# Fitting a minibinder to a hydrophobic patch with a charged rim

A site that mixes leucine and isoleucine with charged side chains poses a double problem: a binder must cover the hydrocarbon surface without stranding charges away from water or a partner. The target here, an HTH arsR-type domain-containing protein from the Rhizobium/Agrobacterium group, presented such a site to a helical minibinder of 91 residues. Every structure and every effect on binding below came from computation, not experiment.

Target sequence: MFTSLSNPIRLSVLLRLIEREWSVNELAADLVISQSALSQHLGRLRQAGIIRSRRYRQSIFYRCSDDLVLRLLAEIGLVDR

Starting binder: PGKFKRLKKAIRKKFDKIDAQFLIDFLNKGVEHLARQEGINPEKMTEEEADEFAYELFLRLLKIFKEYDKKEPGKYKFLRELFKEMEKVFL

Predicted structure:
């Protein structure tokens, strides 16, 4: 688990999504950024195939579980694999 | 020389601003990680050292990417575009 280290925001988003699913509201609050800025990052990551979304009731949740992405992040020292 | 800087410029030209910044941040973290593994302070790293680490990073990431790209061709278009730019600079 890696927290409190200074990472660029898009990497911080990705690292959170590796640990568990998040809604946009939850994640924006955790990272202390606007939902608009976060949604832009999430949209780009999803279009790139890096993260996936699912709908549950009235919320959309995001997660990163792609094995290639995890291995690339491990190679740069951001995750343990 | 100056290959890592040239790569960053190519990424900014190829990708939109938000995606380019993400990829550059990812690559910077990778270069810093390799520098630390070799006992080099990333803040004192020379441009020549950064180019060498960027080339090593490229080789390591490319090997991994090719494994997955072979299994699922076409799935990783975004990353494939990144690796095309890296190949132009380093190969």
């Amino acid at each position: 688990m890696f927290t409190s280290l200074s990472n660029p925001i898009r990497l911080s988003v990705l690292l959170r999504l590796i640990e568990r699913e998040w809604s946009v509201n939850e994640l924006a609050a955790d990272l202390v950024i606007s939902q608009s800025a976060l949604s832009q990052h999430l949209g780009r990551l999803r279009q790139a195939g890096i993260i996936r979304s699912r709908r549950y009731r009235q919320s959309i949740f995001y997660r990163c579980s792609d094995d290639l992405v995890l291995r690339l992040l491990a190679e740069i020292g951001l995750v343990d694999r | 020389p100056g290959k890592f800087k040239r790569l960053k410029k190519a990424i900014r030209k190829k990708f939109d601003k938000i995606d380019a910044q993400f990829l550059i941040d990812f690559l910077n973290k990778g270069v810093e990680h390799l520098a630390r593994q070799e006992g080099i302070n990333p803040e004192k790293m020379t441009e020549e050292e950064a180019d060498e680490f960027a080339y090593e990073l490229f080789l390591r990431l490319l090997k991994i990417f090719k494994e997955y790209d072979k299994k699922e061709p076409g799935k990783y278009k975004f990353l494939r575009e990144l690796f095309k730019e890296m190949e132009k600079v380093f190969l």

Each mutant was built from, and compared with, the parent sequence, meaning the best design up to that point.

## 1. Phe22Ala and Asp25Pro

Predicted affinity decreased following Phe22Ala and Asp25Pro. In binder helix 2, Phe22 had rested against target Arg10, Leu11, Leu14 and Leu45, whereas alanine reached only Arg10. Binder Pro25 kept the aspartate's contact with target Pro8. Lost hydrophobic burial was a likely cause, although proline can also strain a helix. The parent sequence was retained.

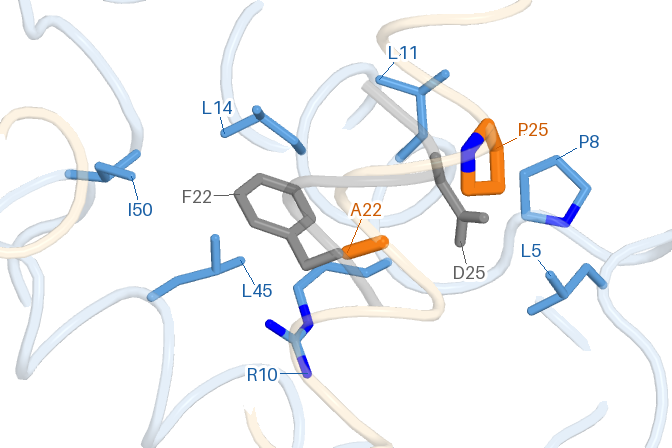
Phe22Ala and Asp25Pro, with old side chains in gray, new ones in orange, and target residues including Pro8, Arg10, Leu11 and Leu45 in blue. Each close-up shows one of several predicted models, with close polar atoms joined by dashes; some don't hold up in repeat predictions, and the text doesn't count them.

## 2. Tyr68Trp and Phe78Met

The Tyr68Trp, Phe78Met mutant was computed to be affinity-reducing and was set aside. In binder helix 3, tryptophan still touched target Leu68 but lacked the tyrosine's hydrogen bond to Asp67 and its packing against Asp67 and Arg71. In helix 4, methionine kept target Ala48 but lost Ile50. Either replacement could have been responsible.

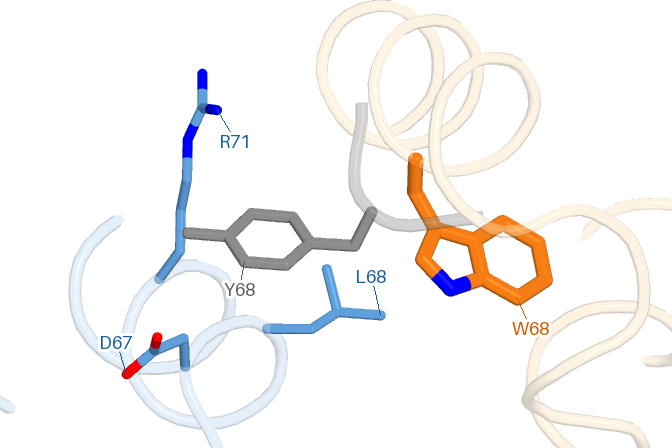
Tyr68Trp beside target Asp67, Leu68 and Arg71.

## 3. Phe22Gln and Tyr68Asn

With Phe22Gln and Tyr68Asn, the binder was expected to bind far less tightly. Its Gln22 touched only target Arg10, and its Asn68 only target Leu68, while contacts with target Asn7, Pro8 and Gln40 also suffered. A polar amide probably suited the leucines around binder position 22 poorly, though its share of the loss was not isolated. Neither replacement was kept.

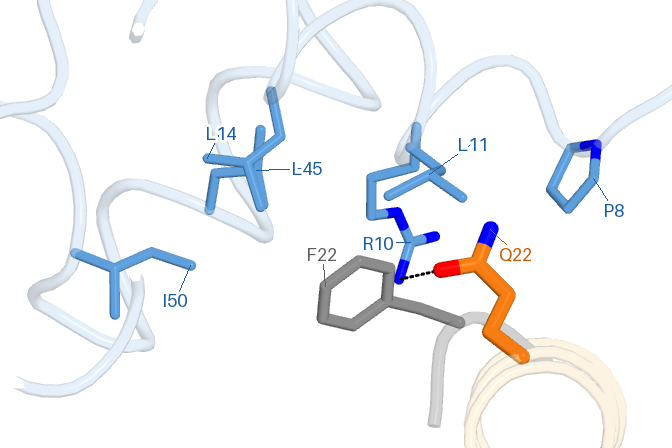
Phe22Gln among target Arg10, Leu11, Leu14, Leu45 and Ile50.

## 4. Phe65Gln

Modelled affinity fell after Phe65Gln, so the parent sequence stood. The ring, in binder helix 3, had leaned on target Leu68, but glutamine found no lasting partner. Binder Phe26, Leu61 and Phe78 also lost contacts, suggesting that Phe65 helped to support the surrounding hydrophobic face.

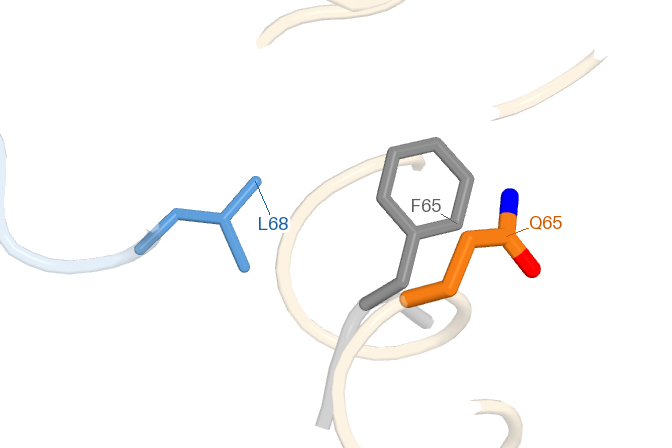
Phe65Gln next to target Leu68.

## 5. Glu43Ala

Glu43Ala was classed as roughly neutral for predicted affinity and was not adopted. This binder loop position made no steady contact with the target as either residue, so removing its charge presumably mattered little to the interface.

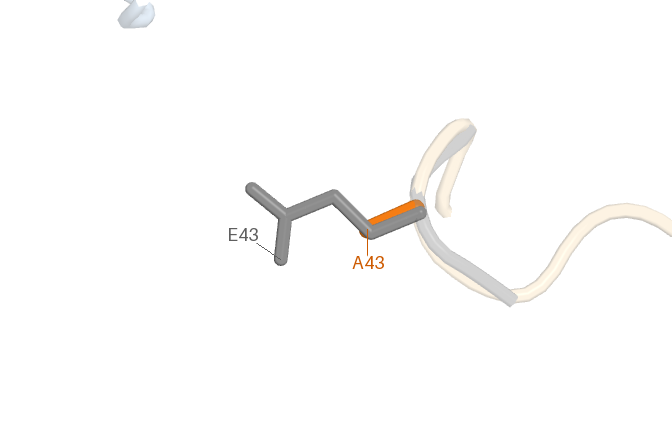
Glu43Ala, with no target residue near enough to be drawn.

## 6. Leu79Ile

Following Leu79Ile, the binder was predicted to hold the target more tightly. Leucine, in binder helix 4, had touched target Leu68, and isoleucine reached Leu72 as well. These isomers differ in where they branch, so the gain probably reflected a better fit of shape. The mutant became the parent sequence.

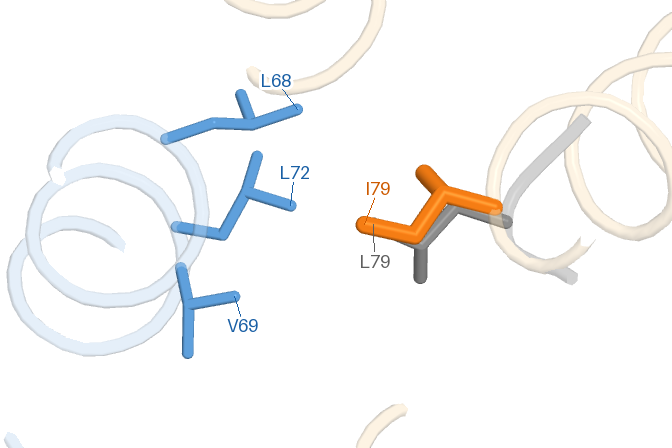
Leu79Ile facing target Leu68, Val69 and Leu72.

## 7. Glu52Met and Lys77Pro

Computed affinity was essentially maintained after Glu52Met and Lys77Pro. These positions, in binder helices 3 and 4 respectively, had no persistent target contact before or after replacement, which may explain the tolerance. Neither was carried forward.

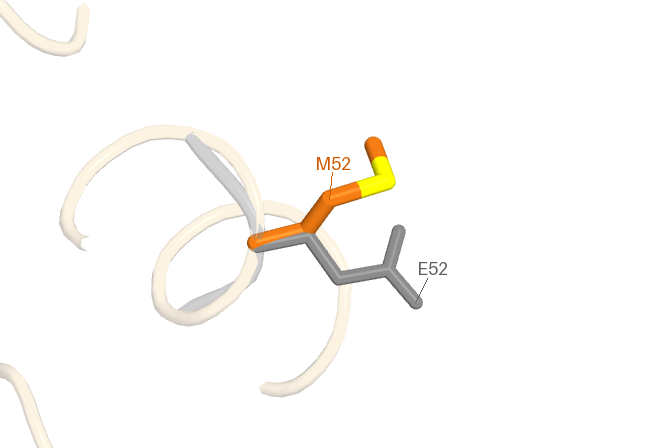
Glu52Met, with no target residue within drawing distance.

## 8. Phe65Ile

Phe65Ile was affinity-reducing in the model and was dropped. Isoleucine met target Leu72 in place of Leu68. Since glutamine had also lost ground here, hydrophobicity alone seemed insufficient, and the reach or flat shape of phenylalanine probably mattered.

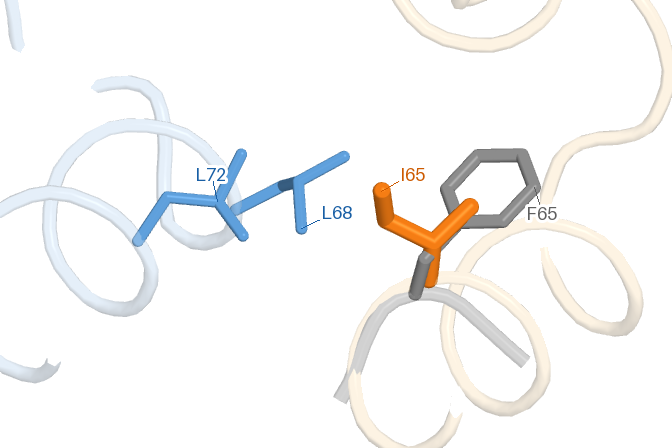
Phe65Ile near target Leu68 and Leu72.

## 9. Tyr68Gly and Phe78Leu

With Tyr68Gly and Phe78Leu, binding was expected to be weaker, and the parent sequence stayed. Glycine gave up the tyrosine's hydrogen bonds to target Asp67 and Arg71 and only grazed target Leu68, which binder Ile79 also ceased to contact. Binder Leu78, like methionine earlier, kept target Ala48 but missed Ile50. The effects of the two replacements could not be separated.

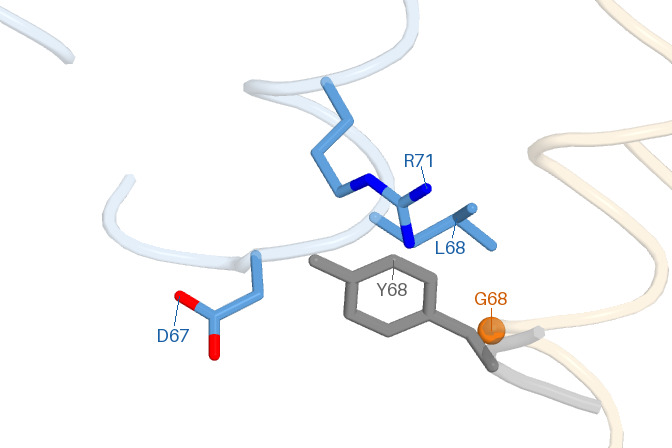
Tyr68Gly opposite target Asp67, Leu68 and Arg71.

## 10. Glu43Ala

Predicted affinity held about level when Glu43Ala was made again, now alongside binder Ile79. As before, neither version of the loop residue engaged the target, and the parent sequence kept its glutamate.

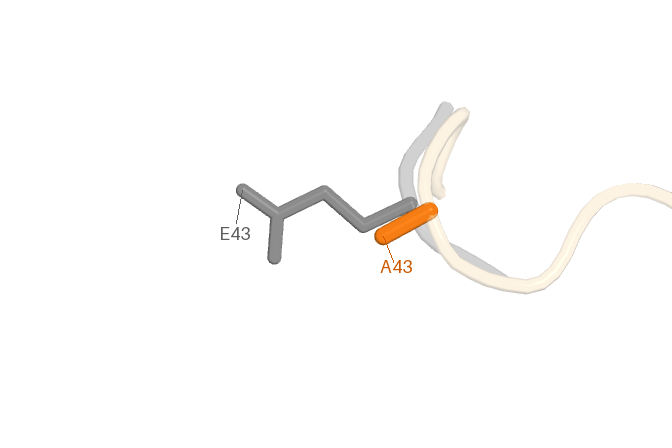
Glu43Ala, with the target too distant to appear.

## 11. Phe26Leu

Phe26Leu was computed to be about affinity-neutral and was not retained. In binder helix 2, the ring had covered target Leu72, Leu73 and Ile76, whereas leucine lay against Leu11 and Ile76. Binder Asp25 lost target Pro8, and binder Lys29 lost target Asn7. The alternative hydrophobic packing may have compensated, or the lost contacts may have been worth little.

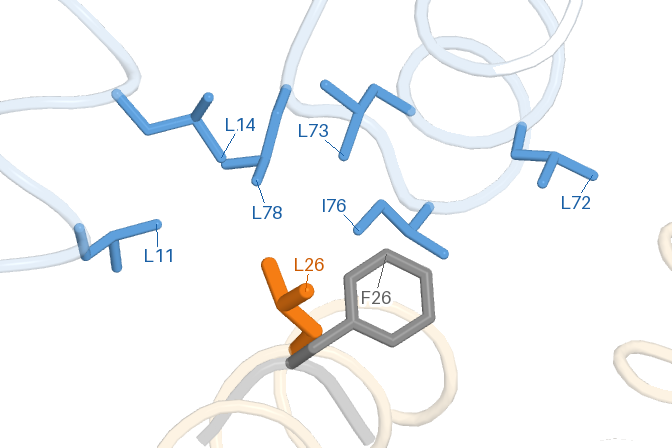
Phe26Leu amid target Leu11, Leu72, Leu73 and Ile76.

## 12. Phe78Tyr

After Phe78Tyr, the binder was predicted to bind less tightly, so phenylalanine remained. Tyrosine kept target Ala48, but both it and binder Phe22 lost target Ile50. The added hydroxyl, which needs room and a polar partner, perhaps displaced the ring from this nonpolar surface.

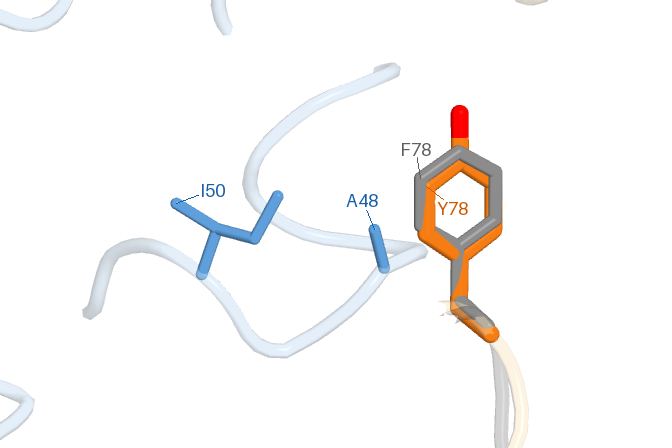
Phe78Tyr alongside target Ala48 and Ile50.

## 13. Leu57His and Ile64Met

Modelled affinity dropped sharply following Leu57His and Ile64Met, both in binder helix 3, and the pair was discarded. Leucine had only brushed target Ile76, and histidine merely skimmed Glu75 and Ile76. Methionine kept target Arg71, Leu72 and Glu75 and added Leu68.

These direct contacts did not explain so large a loss. Binder Phe26 and Leu61 did lose target Leu73 and Leu72, respectively, so neighbouring packing may have been disturbed.

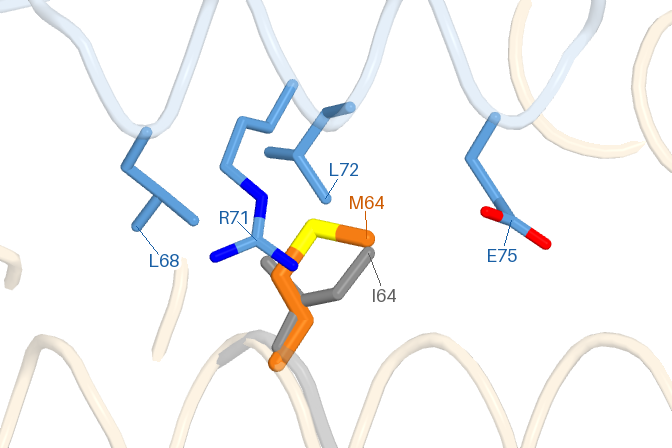
Ile64Met against target Leu68, Arg71, Leu72 and Glu75.

## 14. Lys29Ser

Lys29Ser was classed as reducing predicted affinity and was not kept. In binder helix 2, lysine had lain against target Asn7 and hydrogen-bonded to it, while serine scarcely reached target Leu11 and Ile76. Side-chain length probably mattered, but Phe26Leu had shed the same Asn7 contacts without a clear penalty, so their loss was an incomplete explanation.

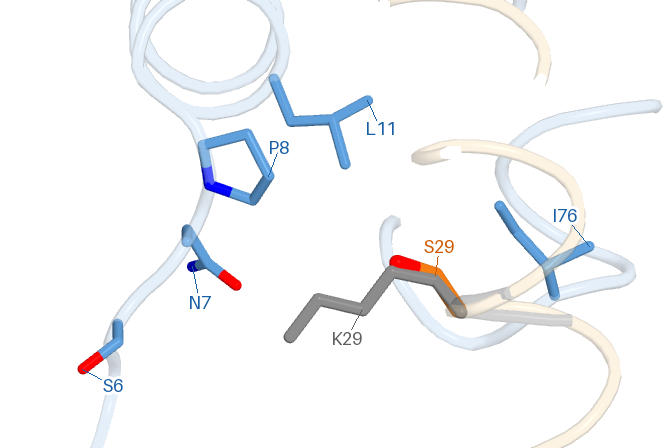
Lys29Ser near target Asn7, Pro8, Leu11 and Ile76.

## 15. Ile18Gly and Tyr68Gly

With Ile18Gly and Tyr68Gly, the binder was expected to bind more tightly, and both joined Ile79 in the parent sequence. In binder helix 2, Ile18 had rested on target Gln40 and Arg44, whereas Gly18 formed a backbone hydrogen bond to target Arg10. Binder Gly68 again surrendered the tyrosine's interactions, binder Asp16 lost its salt bridge to target Arg44, and binder Ile79 lost target Leu68.

Removing a side chain may have let the backbone approach target Arg10. Because Tyr68Gly had earlier appeared in a weaker mutant, Ile18Gly was the more tempting explanation, but neither was tested alone.

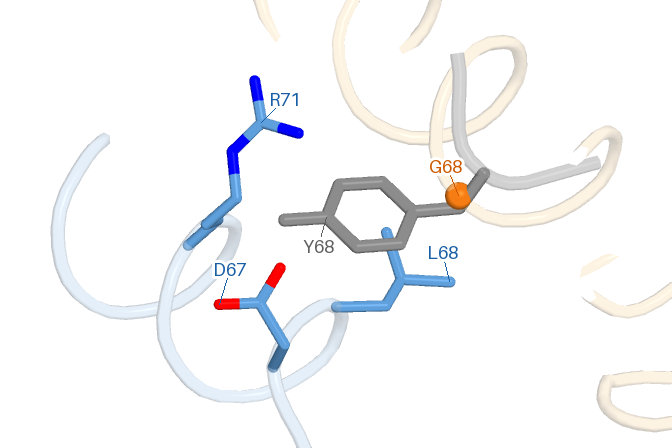
Tyr68Gly shown with target Asp67, Leu68 and Arg71.

## 16. Asp19Gln

Computed affinity decreased greatly after Asp19Gln, leaving the parent sequence unchanged. The aspartate, in binder helix 2, had formed salt bridges with target Arg10 and Arg44, but neutral glutamine made only glancing contact with Arg44. Binder Asp16 regained its bridge to that arginine without rescuing the mutant, suggesting that the exact placement of the negative charge mattered.

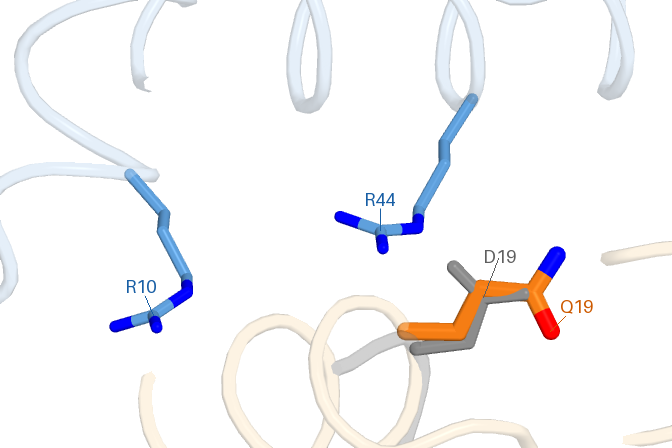
Asp19Gln beside target Arg10 and Arg44.

## 17. Tyr76Gln

Tyr76Gln was approximately affinity-neutral in the model and was not adopted. In this binder loop, glutamine preserved the hydrogen bond to target Asp66 and the contact with target Leu68, and added a hydrogen bond to the backbone of target Gly49. That may have offset the lost ring packing on Asp66 and the broken salt bridge between that residue and binder Lys75.

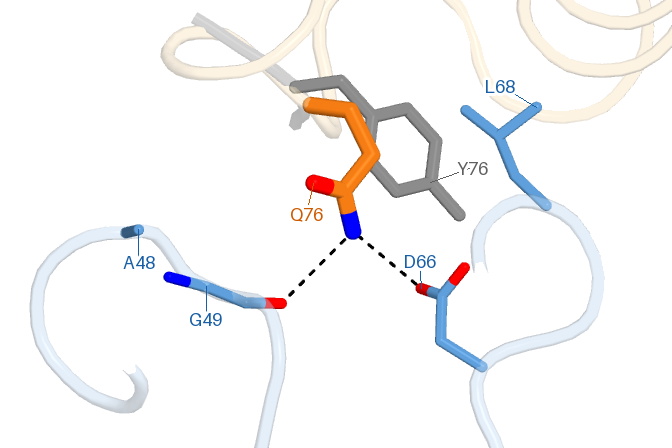
Tyr76Gln among target Ala48, Gly49, Asp66 and Leu68.

## 18. Phe22Val and Ile64Phe

Following Phe22Val and Ile64Phe, binding was predicted to be far weaker, and both were rejected. In the parent sequence, Phe22 had contacted target Arg10, Leu11, Leu14, Leu45 and Ile50, and binder Ile64 had met target Arg71, Leu72 and Glu75. The mutant could not be placed reliably on the target, so a cavity at one site and crowding at the other remained conjecture.

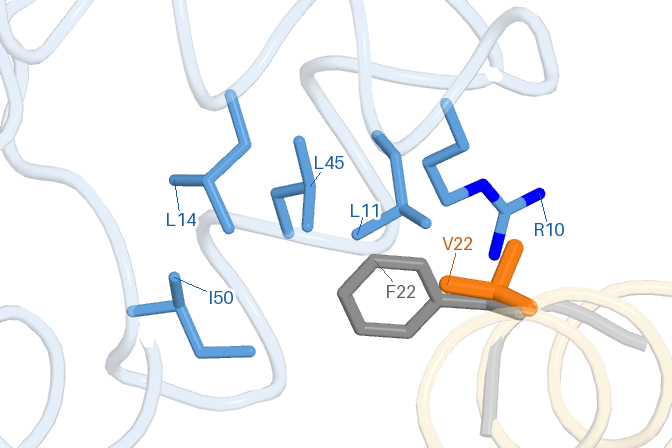
Phe22Val, overlaid on the parent's pose, with target Arg10, Leu11, Leu14, Leu45 and Ile50.

## 19. Phe22Ser

Predicted affinity fell steeply with Phe22Ser, and phenylalanine was retained. Serine hardly reached target Arg10 and lost the hydrophobic cluster altogether. Hydrogen bonds from binder Gly18 and Lys29 also disappeared, although binder His33 gained one to the backbone of target Ile76. This lone replacement isolated position 22 and supported the inference that its large nonpolar ring anchored helix 2.

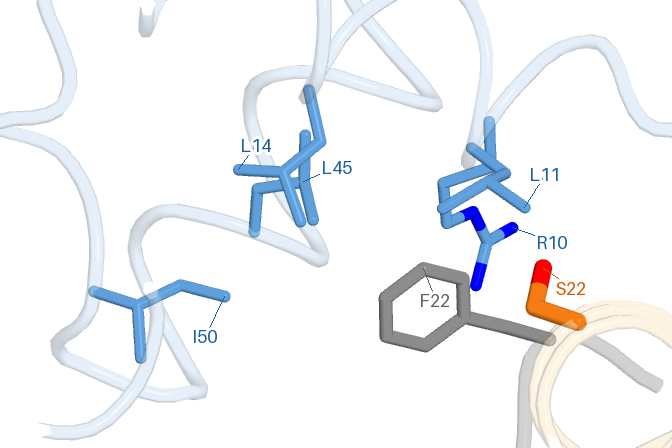
Phe22Ser facing target Arg10, Leu11, Leu14, Leu45 and Ile50.

## What this target wanted from a binder

The best design was mutant 15, carrying Ile18Gly, Tyr68Gly and Leu79Ile. Its predicted binding was far better than that of the starting binder, and its interface was modelled with confidence.

Final binder: PGKFKRLKKAIRKKFDKGDAQFLIDFLNKGVEHLARQEGINPEKMTEEEADEFAYELFLRLLKIFKEGDKKEPGKYKFIRELFKEMEKVFL

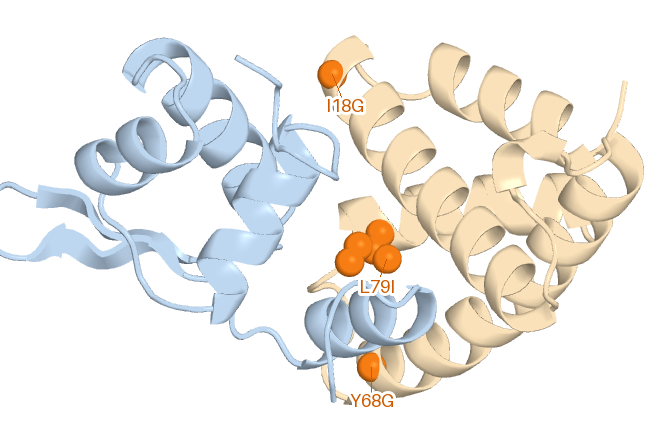
The whole final complex, with the target in pale blue, the binder in pale orange, and Ile18Gly, Tyr68Gly and Leu79Ile as orange spheres.

The predictions most clearly favored an aromatic anchor beside a negative charge: binder Phe22 against target Leu11, Leu14, Leu45 and Ile50, and binder Asp19 paired with target Arg10 and Arg44. A small polar residue at the first position, or a neutral amide at the second, was very costly.

Across the remaining hydrophobic surface, they favored particular shapes: binder Phe65 on target Leu68, binder Phe78 on target Ala48 and Ile50, and binder Ile79 on target Leu72. Lysine was preferred to serine at binder position 29. Binder Ile64 seemed prudent to keep, and glycines at binder positions 18 and 68 were favored together, though both conclusions rested on paired replacements. The binder tolerated leucine at 26, glutamine at 76, and the changes tried away from the interface.

The changes to avoid, according to the predictions, were shrinking binder Phe22, neutralizing binder Asp19, and trading the binder's rings at 65 and 78 for more polar or differently shaped side chains, even one as similar as tyrosine at 78.